Engineer: Which surface of the target, a Rhodococcus thioesterase, does this minibinder cover?

The target sequence is MPRYTIPLRNNPRPDAPESVSRHVPFYCAHEAAAGAWTRAIGEACGDLLDPVTQTAVVNVVSNFGRELFTGDADVDVTVDRIGTTSLTLLITIEQDGVQAAEVTATLVQLDSSRVNSAPWSPAQIAAFETLRSELAVQTP

The starting binder, 63 residues long, is MHERTLEALSSESVFEQLDEFFFRLREESEVSGVTLTYQRIRIDGKPVFRIVVRFRRRRRFAN

Predicted starting complex, target first:
Amino acid sequence: MPRYTIPLRNNPRPDAPESVSRHVPFYCAHEAAAGAWTRAIGEACGDLLDPVTQTAVVNVVSNFGRELFTGDADVDVTVDRIGTTSLTLLITIEQDGVQAAEVTATLVQLDSSRVNSAPWSPAQIAAFETLRSELAVQTP
Amino acid sequence: MHERTLEALSSESVFEQLDEFFFRLREESEVSGVTLTYQRIRIDGKPVFRIVVRFRRRRRFAN
Repeated sequence: MPRYTIPLRNNPRPDAPESVSRHVPFYCAHEAAAGAWTRAIGEACGDLLDPVTQTAVVNVVSNFGRELFTGDADVDVTVDRIGTTSLTLLITIEQDGVQAAEVTATLVQLDSSRVNSAPWSPAQIAAFETLRSELAVQTP
Repeated sequence: MHERTLEALSSESVFEQLDEFFFRLREESEVSGVTLTYQRIRIDGKPVFRIVVRFRRRRRFAN
């Protein structure tokens, strides 16, 4: 399961107080998670799937246990569920050794018309399986 | 626990509303437990981007 170091940025408004300038906007956090999952899927699938053009985001739930600040974050991407046409990903964002956010994203594959969903191929499913967590949590 | 629903015609716009809302909220309050649900839905053939945000707040000078 891929883990990336991603610099989180703040693009503050011209009128924002300095105390707000360290805070990472939700849009930047959303984009960081999306960049990470896009990279993870692209690396796992190669020519089997271009996640930028062949998937659509259906739903994203983000839980923020701590504020995110400008600077590096470590972002893990794992597959949580593989449906017939959908893929559910779990993305965790860690800063300074502490998990700050957990993002659950659901994608669907688009057909060639980009209007309808399409089922995953067996090869695509096998690629997604390489993104499942291999953590030894199940080895007591 | 508090909840707010935001909608816009673009992803960028709905996040702008959200970040503006929290900018103002954080001037008065400590905010915690933030959960965002972001969805792209279609209404009458056009995309609508919805965020439902849940959060806790405590006024900074209330304690």

Analyst: It covers a target strand running from Val57 to Phe64, a neighbouring helix bearing Phe26, Tyr27 and His30, and nearby loops. A binder strand pairs with the target strand through the backbones of Val34, Leu36 and Tyr38, while the binder's helix gathers Phe15, Leu18, Asp19 and Phe22 around target Phe26. All structures and binding changes here are computed predictions, not measurements.

Engineer: The first mutant has leucine in place of Glu20, lysine in place of Arg26 and leucine in place of Val34. The old residues respectively form a salt bridge with target Arg13, form another with Glu67, and rest against Phe26 and Phe64. Which way does predicted affinity move?

Analyst: Sharply downward. Lys26 and Leu34 keep their partners, but the bridge to target Arg13 goes, as do binder Asp19's hydrogen bond to target Tyr27 and binder Tyr38's contact with target His30. The larger Leu34 may unsettle the fit, though no mutation is isolated.

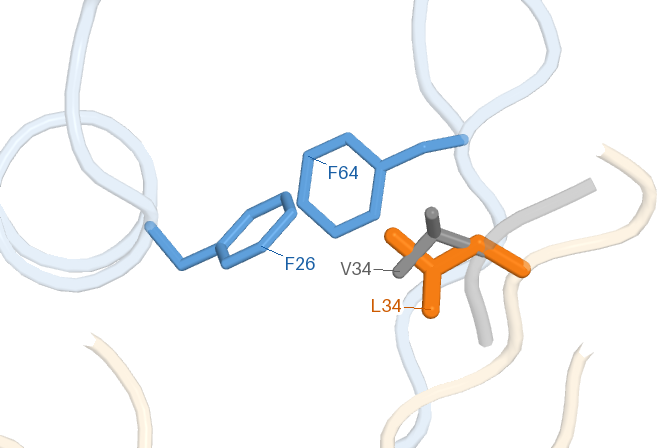
Leucine in place of Val34 beside target Phe26 and Phe64, with the old side chain gray, the new one orange and target residues blue. These views use one predicted model apiece and draw its polar contacts as dashes; some don't hold up in repeat predictions, and the text doesn't count them.

Engineer: Take aspartate in place of Glu16, phenylalanine in place of Glu20 and valine in place of Gln39. Glu16 grazes target Arg13, Glu20 pairs with it, and Gln39 hydrogen-bonds to target Asn59. Is this predicted to be the better binder?

Analyst: No, predicted much worse. Asp16 and Phe20 find no lasting partner, and Val39 only leans on Asn59. Binder Arg26 also loses target Glu67, so the combined loss of polar contacts may contribute.

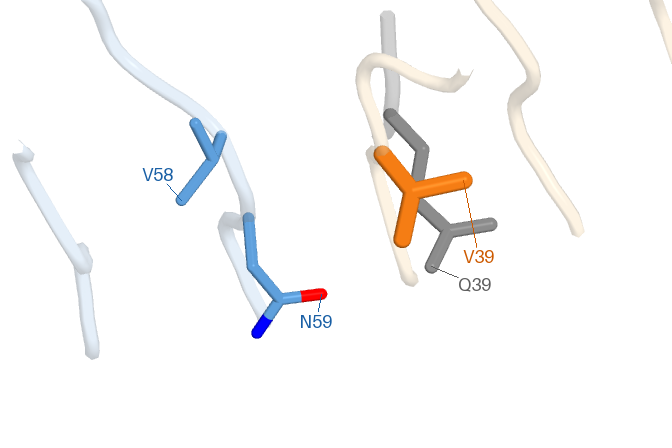
Valine in place of Gln39, with target Val58 and Asn59.

Engineer: Suppose we put asparagine in place of Glu20, the partner of target Arg13, and serine in place of Val34, which lies against target Phe26 and Phe64. What happens to binding?

Analyst: It is expected to weaken greatly. Asn20 only brushes Arg13. Ser34 keeps valine's contacts, but a small polar side chain probably covers those aromatic rings poorly.

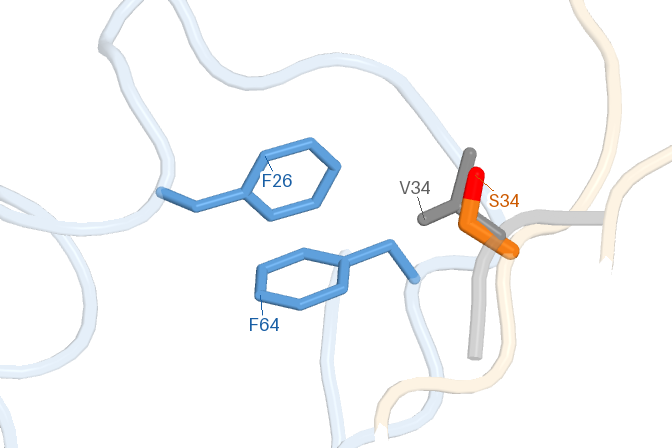
Serine in place of Val34, with target Phe26 and Phe64.

Engineer: Binder Phe22 sits against target Phe26, and binder Arg26 pairs with target Glu67. Assess whether arginine in place of Phe22, with proline in place of Arg26, damages binding.

Analyst: It does; predicted binding suffers badly. The binder shifts, Arg22 hydrogen-bonds to target Tyr27, and Pro26 has no stable contact. Binder Phe15 also leaves target Phe26. Proline may distort the helix while arginine removes hydrophobic cover.

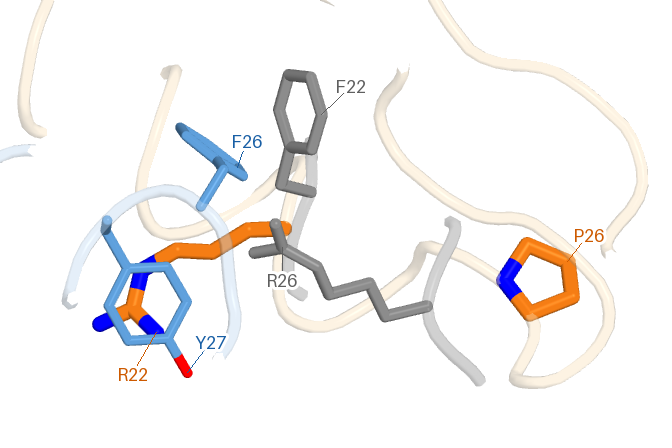
Arginine in place of Phe22 and proline in place of Arg26 near target Phe26 and Tyr27, with the old binder laid onto the new pose.

Engineer: Suppose tyrosine stands in place of Leu18, which touches target Phe26. Does that make a poorer binder?

Analyst: Yes, a far poorer one in the prediction. The binder cannot be placed reliably, so its new contacts are unknown. A bulky ring plausibly overfills the space beside Phe26.

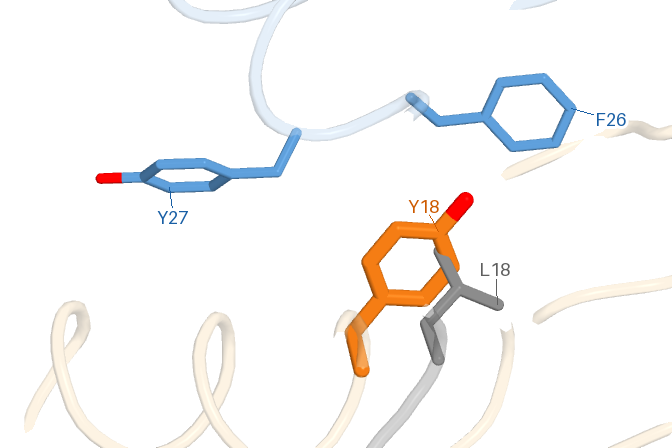
Tyrosine in place of Leu18, with target Phe26 and Tyr27.

Engineer: Now try valine in place of Leu18, isoleucine in place of Phe23 and valine in place of Tyr38. On the target, Leu18 meets Phe26; Phe23 meets Ala16, Pro17 and Val20; and Tyr38 meets His30 and Val60. Where does modelled affinity go?

Analyst: Downward. Val18 hardly reaches Phe26, Ile23 retains only Val20, and Val38 only Val60. These smaller side chains may pack too loosely, but their effects cannot be separated.

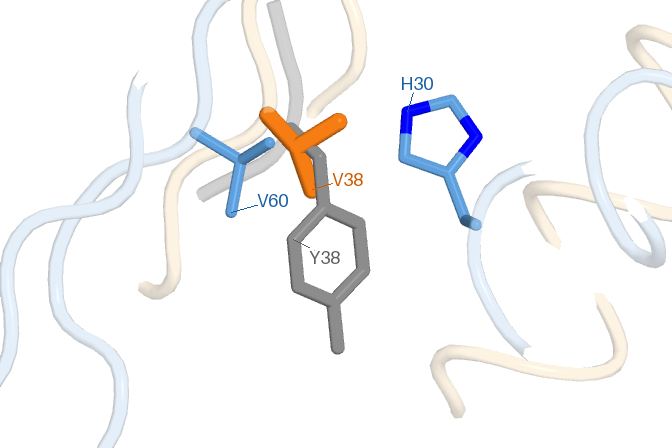
Valine in place of Tyr38, with target His30 and Val60.

Engineer: Consider aspartate in place of Glu20, methionine in place of Leu36 and alanine in place of Arg40. Glu20 pairs with target Arg13, Leu36 nestles against target Phe26 and Phe64, and Arg40 skims target Val57 and Val58. Is this mutant predicted to bind better?

Analyst: No, predicted far worse. Asp20 and Ala40 preserve the old contacts, but Met36 trades the phenylalanines for target His30 and Ser62. Leaving that hydrophobic patch is a plausible cost.

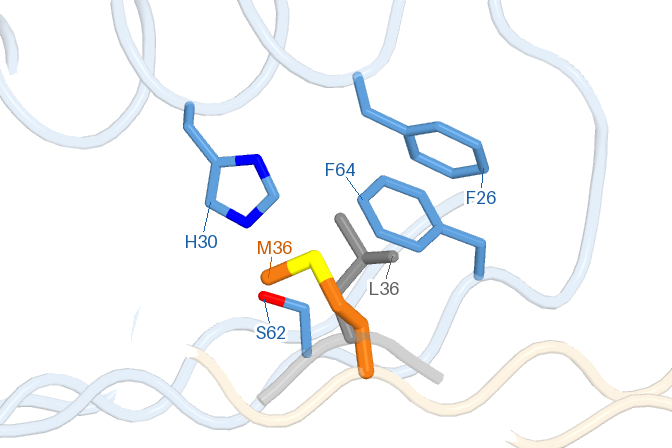
Methionine in place of Leu36, with target Phe26, His30, Ser62 and Phe64.

Engineer: Suppose we introduce histidine in place of Phe15, isoleucine in place of Phe22 and histidine in place of Leu36. All the old residues touch target Phe26, with Phe15 also reaching target Tyr27 and His30, and Leu36 target Phe64. What becomes of binding?

Analyst: It is predicted to weaken severely, and no dependable arrangement emerges. The more polar histidines probably suit this greasy cluster badly, although Ile22 may contribute.

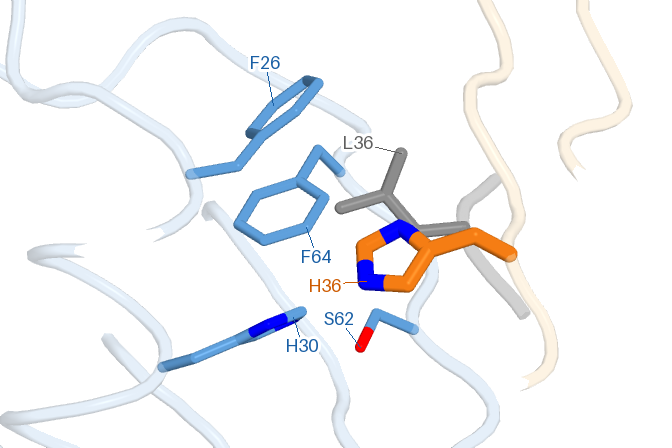
Histidine in place of Leu36, with target Phe26, His30, Ser62 and Phe64.

Engineer: Assess whether methionine in place of Phe23, with tyrosine in place of Leu36, harms binding. Phe23 covers target Ala16, Pro17 and Val20, and Leu36 covers target Phe26 and Phe64.

Analyst: It does; computed binding suffers heavily. There is no trustworthy complex to inspect, but tyrosine may be too large for leucine's space.

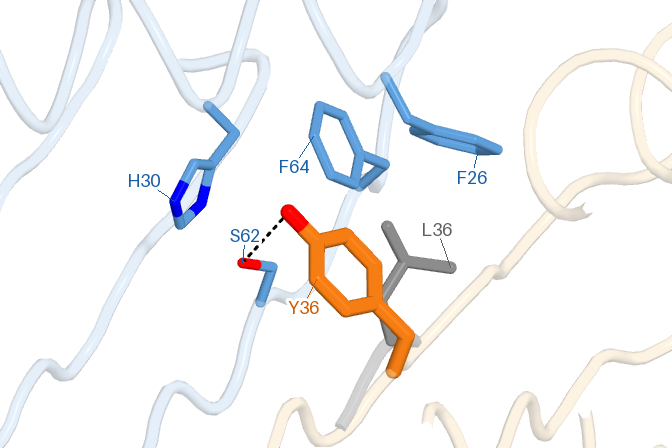
Tyrosine in place of Leu36, with target Phe26, His30, Ser62 and Phe64.

Engineer: Suppose we have aspartate in place of Phe23 and leucine in place of Tyr38. The former ring lies on target Ala16, Pro17 and Val20, the latter on target His30 and Val60. Is the binder poorer?

Analyst: No, it is predicted to be better, and it replaces the start as the running best. Leu38 keeps the packing and backbone hydrogen bond with Val60, while Asp23 has no steady partner. The salt bridge to target Arg13 and hydrogen bond to target Asn59 disappear, so the contacts do not explain the gain.

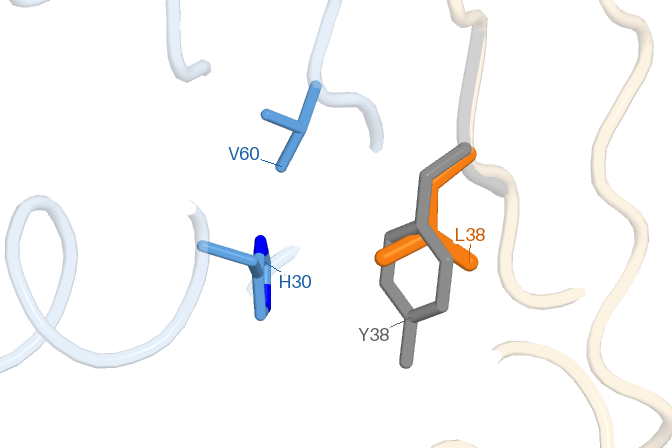
Leucine in place of Tyr38, with target His30 and Val60.

Engineer: On that background, which way does predicted affinity move with leucine in place of Gln17, a helix residue with no regular target contact?

Analyst: Nowhere much; it stays about level. Leu17 does not engage the target either, which probably explains it. The running best keeps glutamine.

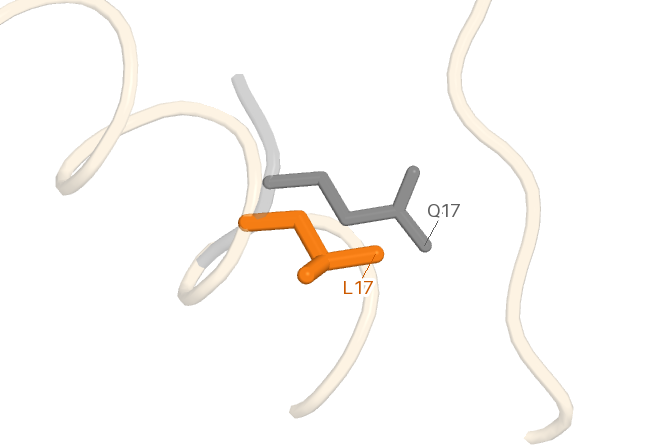
Leucine in place of Gln17, with no target residue near enough to draw.

Engineer: Ser11, in the same helix, also lacks a lasting contact. Is the mutant with valine in place of Ser11 predicted to be the better binder?

Analyst: Yes, predicted better, and Val11 is carried forward. It lightly touches target Tyr27 and His30, perhaps extending the hydrophobic edge of the interface. Binder Asp23 now meets target Val20, and binder Arg26 meets target His23.

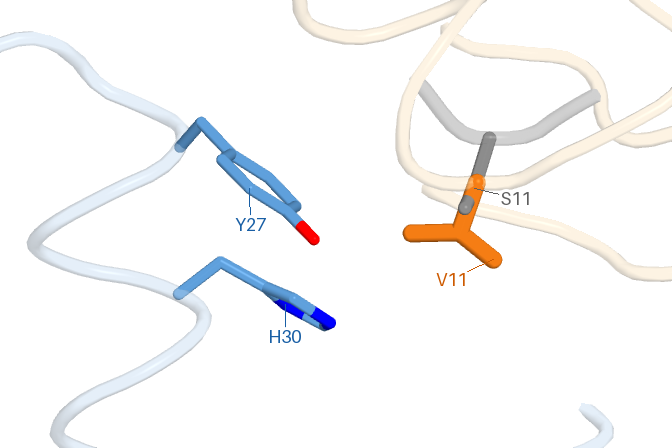
Valine in place of Ser11, with target Tyr27 and His30.

Engineer: Suppose we add glutamate in place of Ser13, phenylalanine in place of Asp23 and tyrosine in place of Leu38. Ser13 has no settled partner, while the others touch target Val20 and Val60 respectively. What happens to binding?

Analyst: It is expected to weaken markedly. Phe23 regains its original contacts, binder Glu20 again pairs with target Arg13, and Tyr38 holds Val60, though binder Arg26 leaves target His23. The restored contacts seem to offer little, but Glu13 prevents a clean comparison.

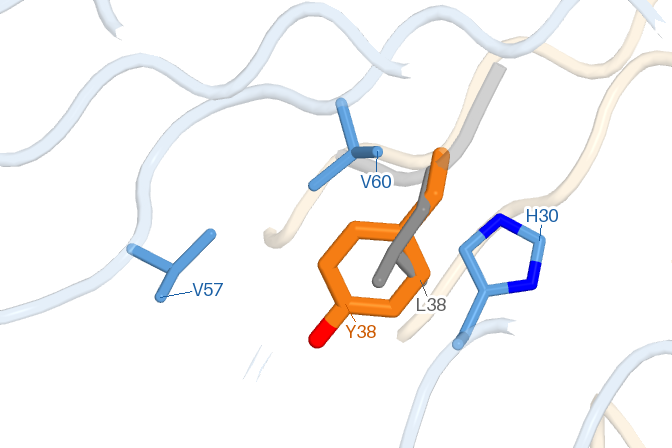
Tyrosine in place of Leu38, with target His30, Val57 and Val60.

Engineer: Assess whether phenylalanine in place of Val34, the neighbour of target Phe26 and Phe64, damages binding.

Analyst: It does; modelled binding suffers greatly. Phe34 keeps the same partners and backbone hydrogen bond, so the contacts give no clear cause. Together with the leucine and serine mutants, this suggests that valine's compact, branched shape suits this strand position.

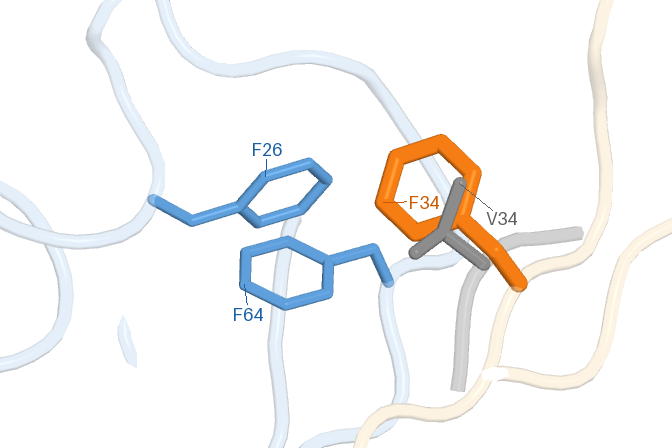
Phenylalanine in place of Val34, with target Phe26 and Phe64.

Engineer: Suppose a mutant combines methionine in place of Leu18, phenylalanine in place of Val34 and phenylalanine in place of Leu38. Leu18 touches target Phe26, Val34 target Phe26 and Phe64, and Leu38 target Val60. Is it a poorer binder?

Analyst: Yes, predicted much poorer, with no convincing placement on the target. Phe34 is costly alone and could account for that, leaving the other mutations hard to judge.

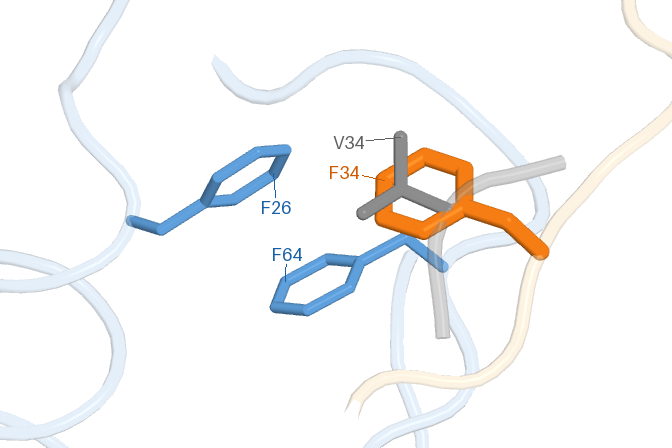
Phenylalanine in place of Val34 in the combined mutant, with target Phe26 and Phe64.

Engineer: Next come proline in place of Arg40, glutamate in place of Phe49 and alanine in place of Val53. In the running best, Arg40 makes a backbone hydrogen bond with target Val58; the others sit on another strand without steady target contacts. Which direction does computed affinity take?

Analyst: Upward, and all three join the running best. Pro40 rests on Val58 without that hydrogen bond, while Glu49 and Ala53 remain unengaged. Binder Thr35 and Gln39 gain packing against target Asn63 and Asn59 respectively. Proline may steady the end of the paired strand, but the gain belongs to the set.

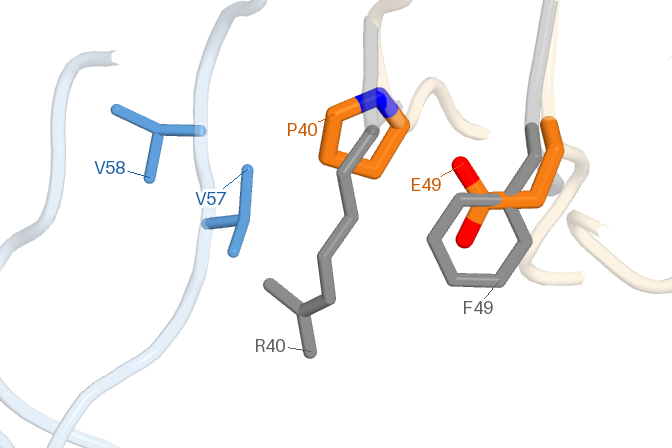
Proline in place of Arg40 and glutamate in place of Phe49, with target Val57 and Val58.

Engineer: Binder Glu12 now touches target Tyr27, and Leu36 still meets target Phe26 and Phe64. Is proline in place of Glu12, with phenylalanine in place of Leu36, predicted to give a better binder?

Analyst: No, predicted far worse. Both keep their partners, and Phe36 adds target His30. However, binder Leu18, Val34 and Leu38 lose their packing on target Phe26, Phe64 and Val60 respectively. The larger ring may wedge its neighbours away, though proline could also disturb the helix.

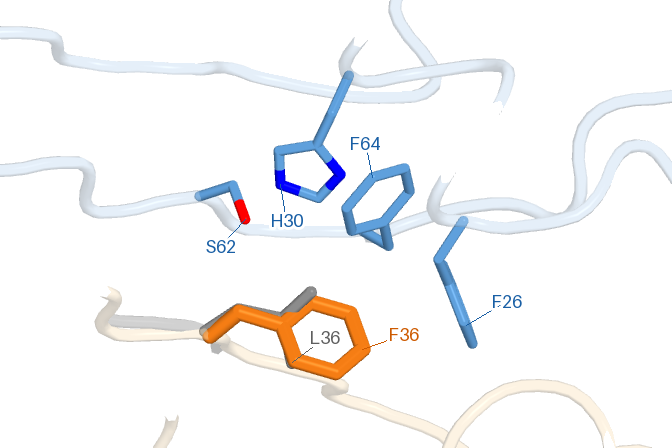
Phenylalanine in place of Leu36, with target Phe26, His30, Ser62 and Phe64.

Engineer: Suppose leucine goes in place of Thr35, which touches and hydrogen-bonds to target Asn63. How does binding respond?

Analyst: It is predicted to weaken. Leu35 still touches Asn63 but has no hydroxyl for the hydrogen bond, a likely cause. Other contacts loosen too, including binder Gln39's hydrogen bond to target Asn59.

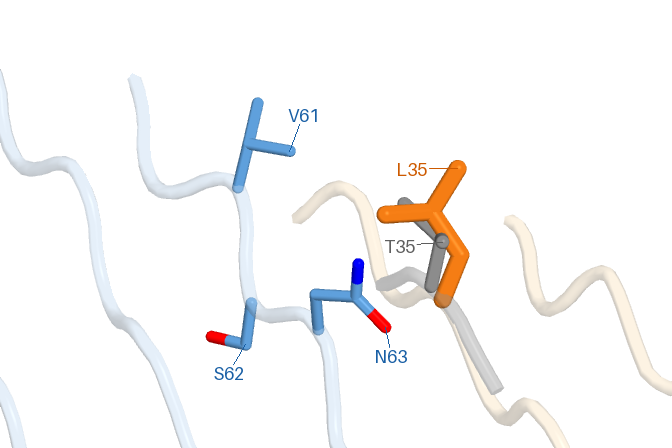
Leucine in place of Thr35, with target Val61, Ser62 and Asn63.

Engineer: Assess whether glutamate in place of Arg58, which has no persistent target contact, damages binding.

Analyst: It doesn't; predicted binding is about stable. Glu58 finds no partner either, so the target probably feels little of the charge reversal. The mutation is not kept.

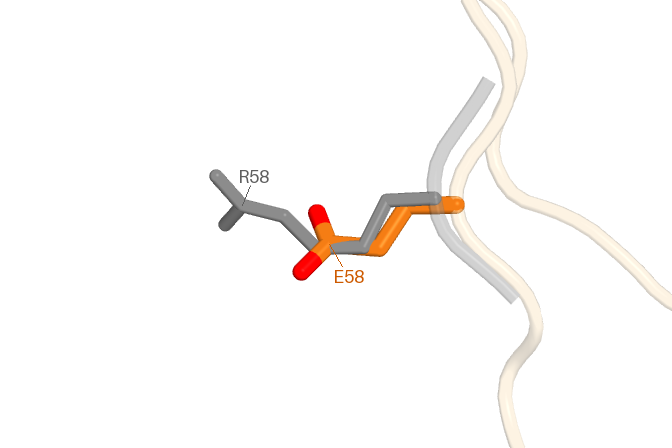
Glutamate in place of Arg58, with no target residue near enough to draw.

Engineer: Which design is best overall?

Analyst: The one carrying Val11, Asp23, Leu38, Pro40, Glu49 and Ala53. It is predicted to bind far better than the start, with a confidently modelled interface.

Its sequence is MHERTLEALSVESVFEQLDEFFDRLREESEVSGVTLTLQPIRIDGKPVERIVARFRRRRRFAN

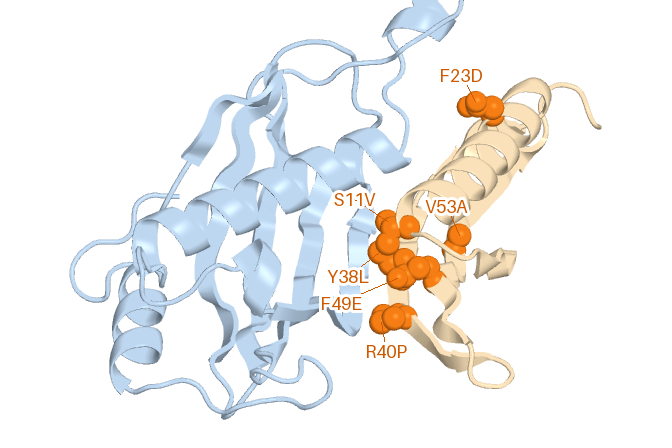
The whole final complex, with the target pale blue, the binder pale orange and side chains that differ from the start as orange spheres.

Engineer: What does this target want from a binder?

Analyst: The predictions favor a paired strand beside a closely fitted hydrophobic cluster. On the binder's strand, that means aliphatic Val34 and Leu36 against target Phe26 and Phe64, and Leu38 against target Val60, with polar Thr35 and Gln39 hydrogen-bonding to target Asn63 and Asn59. On its helix, hydrophobic Phe15, Leu18 and Phe22 surround target Phe26, Asp19 hydrogen-bonds to the backbone of target Phe26 and Tyr27, and Val11 helps at the rim. Asp23 with Leu38, and Pro40 with Glu49 and Ala53, are supported only as sets.

The predictions disfavor aromatic rings at binder positions 18, 34 and 36, and loss of the hydroxyl at 35. Combined mutants also caution against polar residues in the cluster and proline at binder position 26. The salt bridges to target Arg13 and Glu67 appear dispensable, so the priority is side chains that fit around target Phe26 while preserving the strand pairing.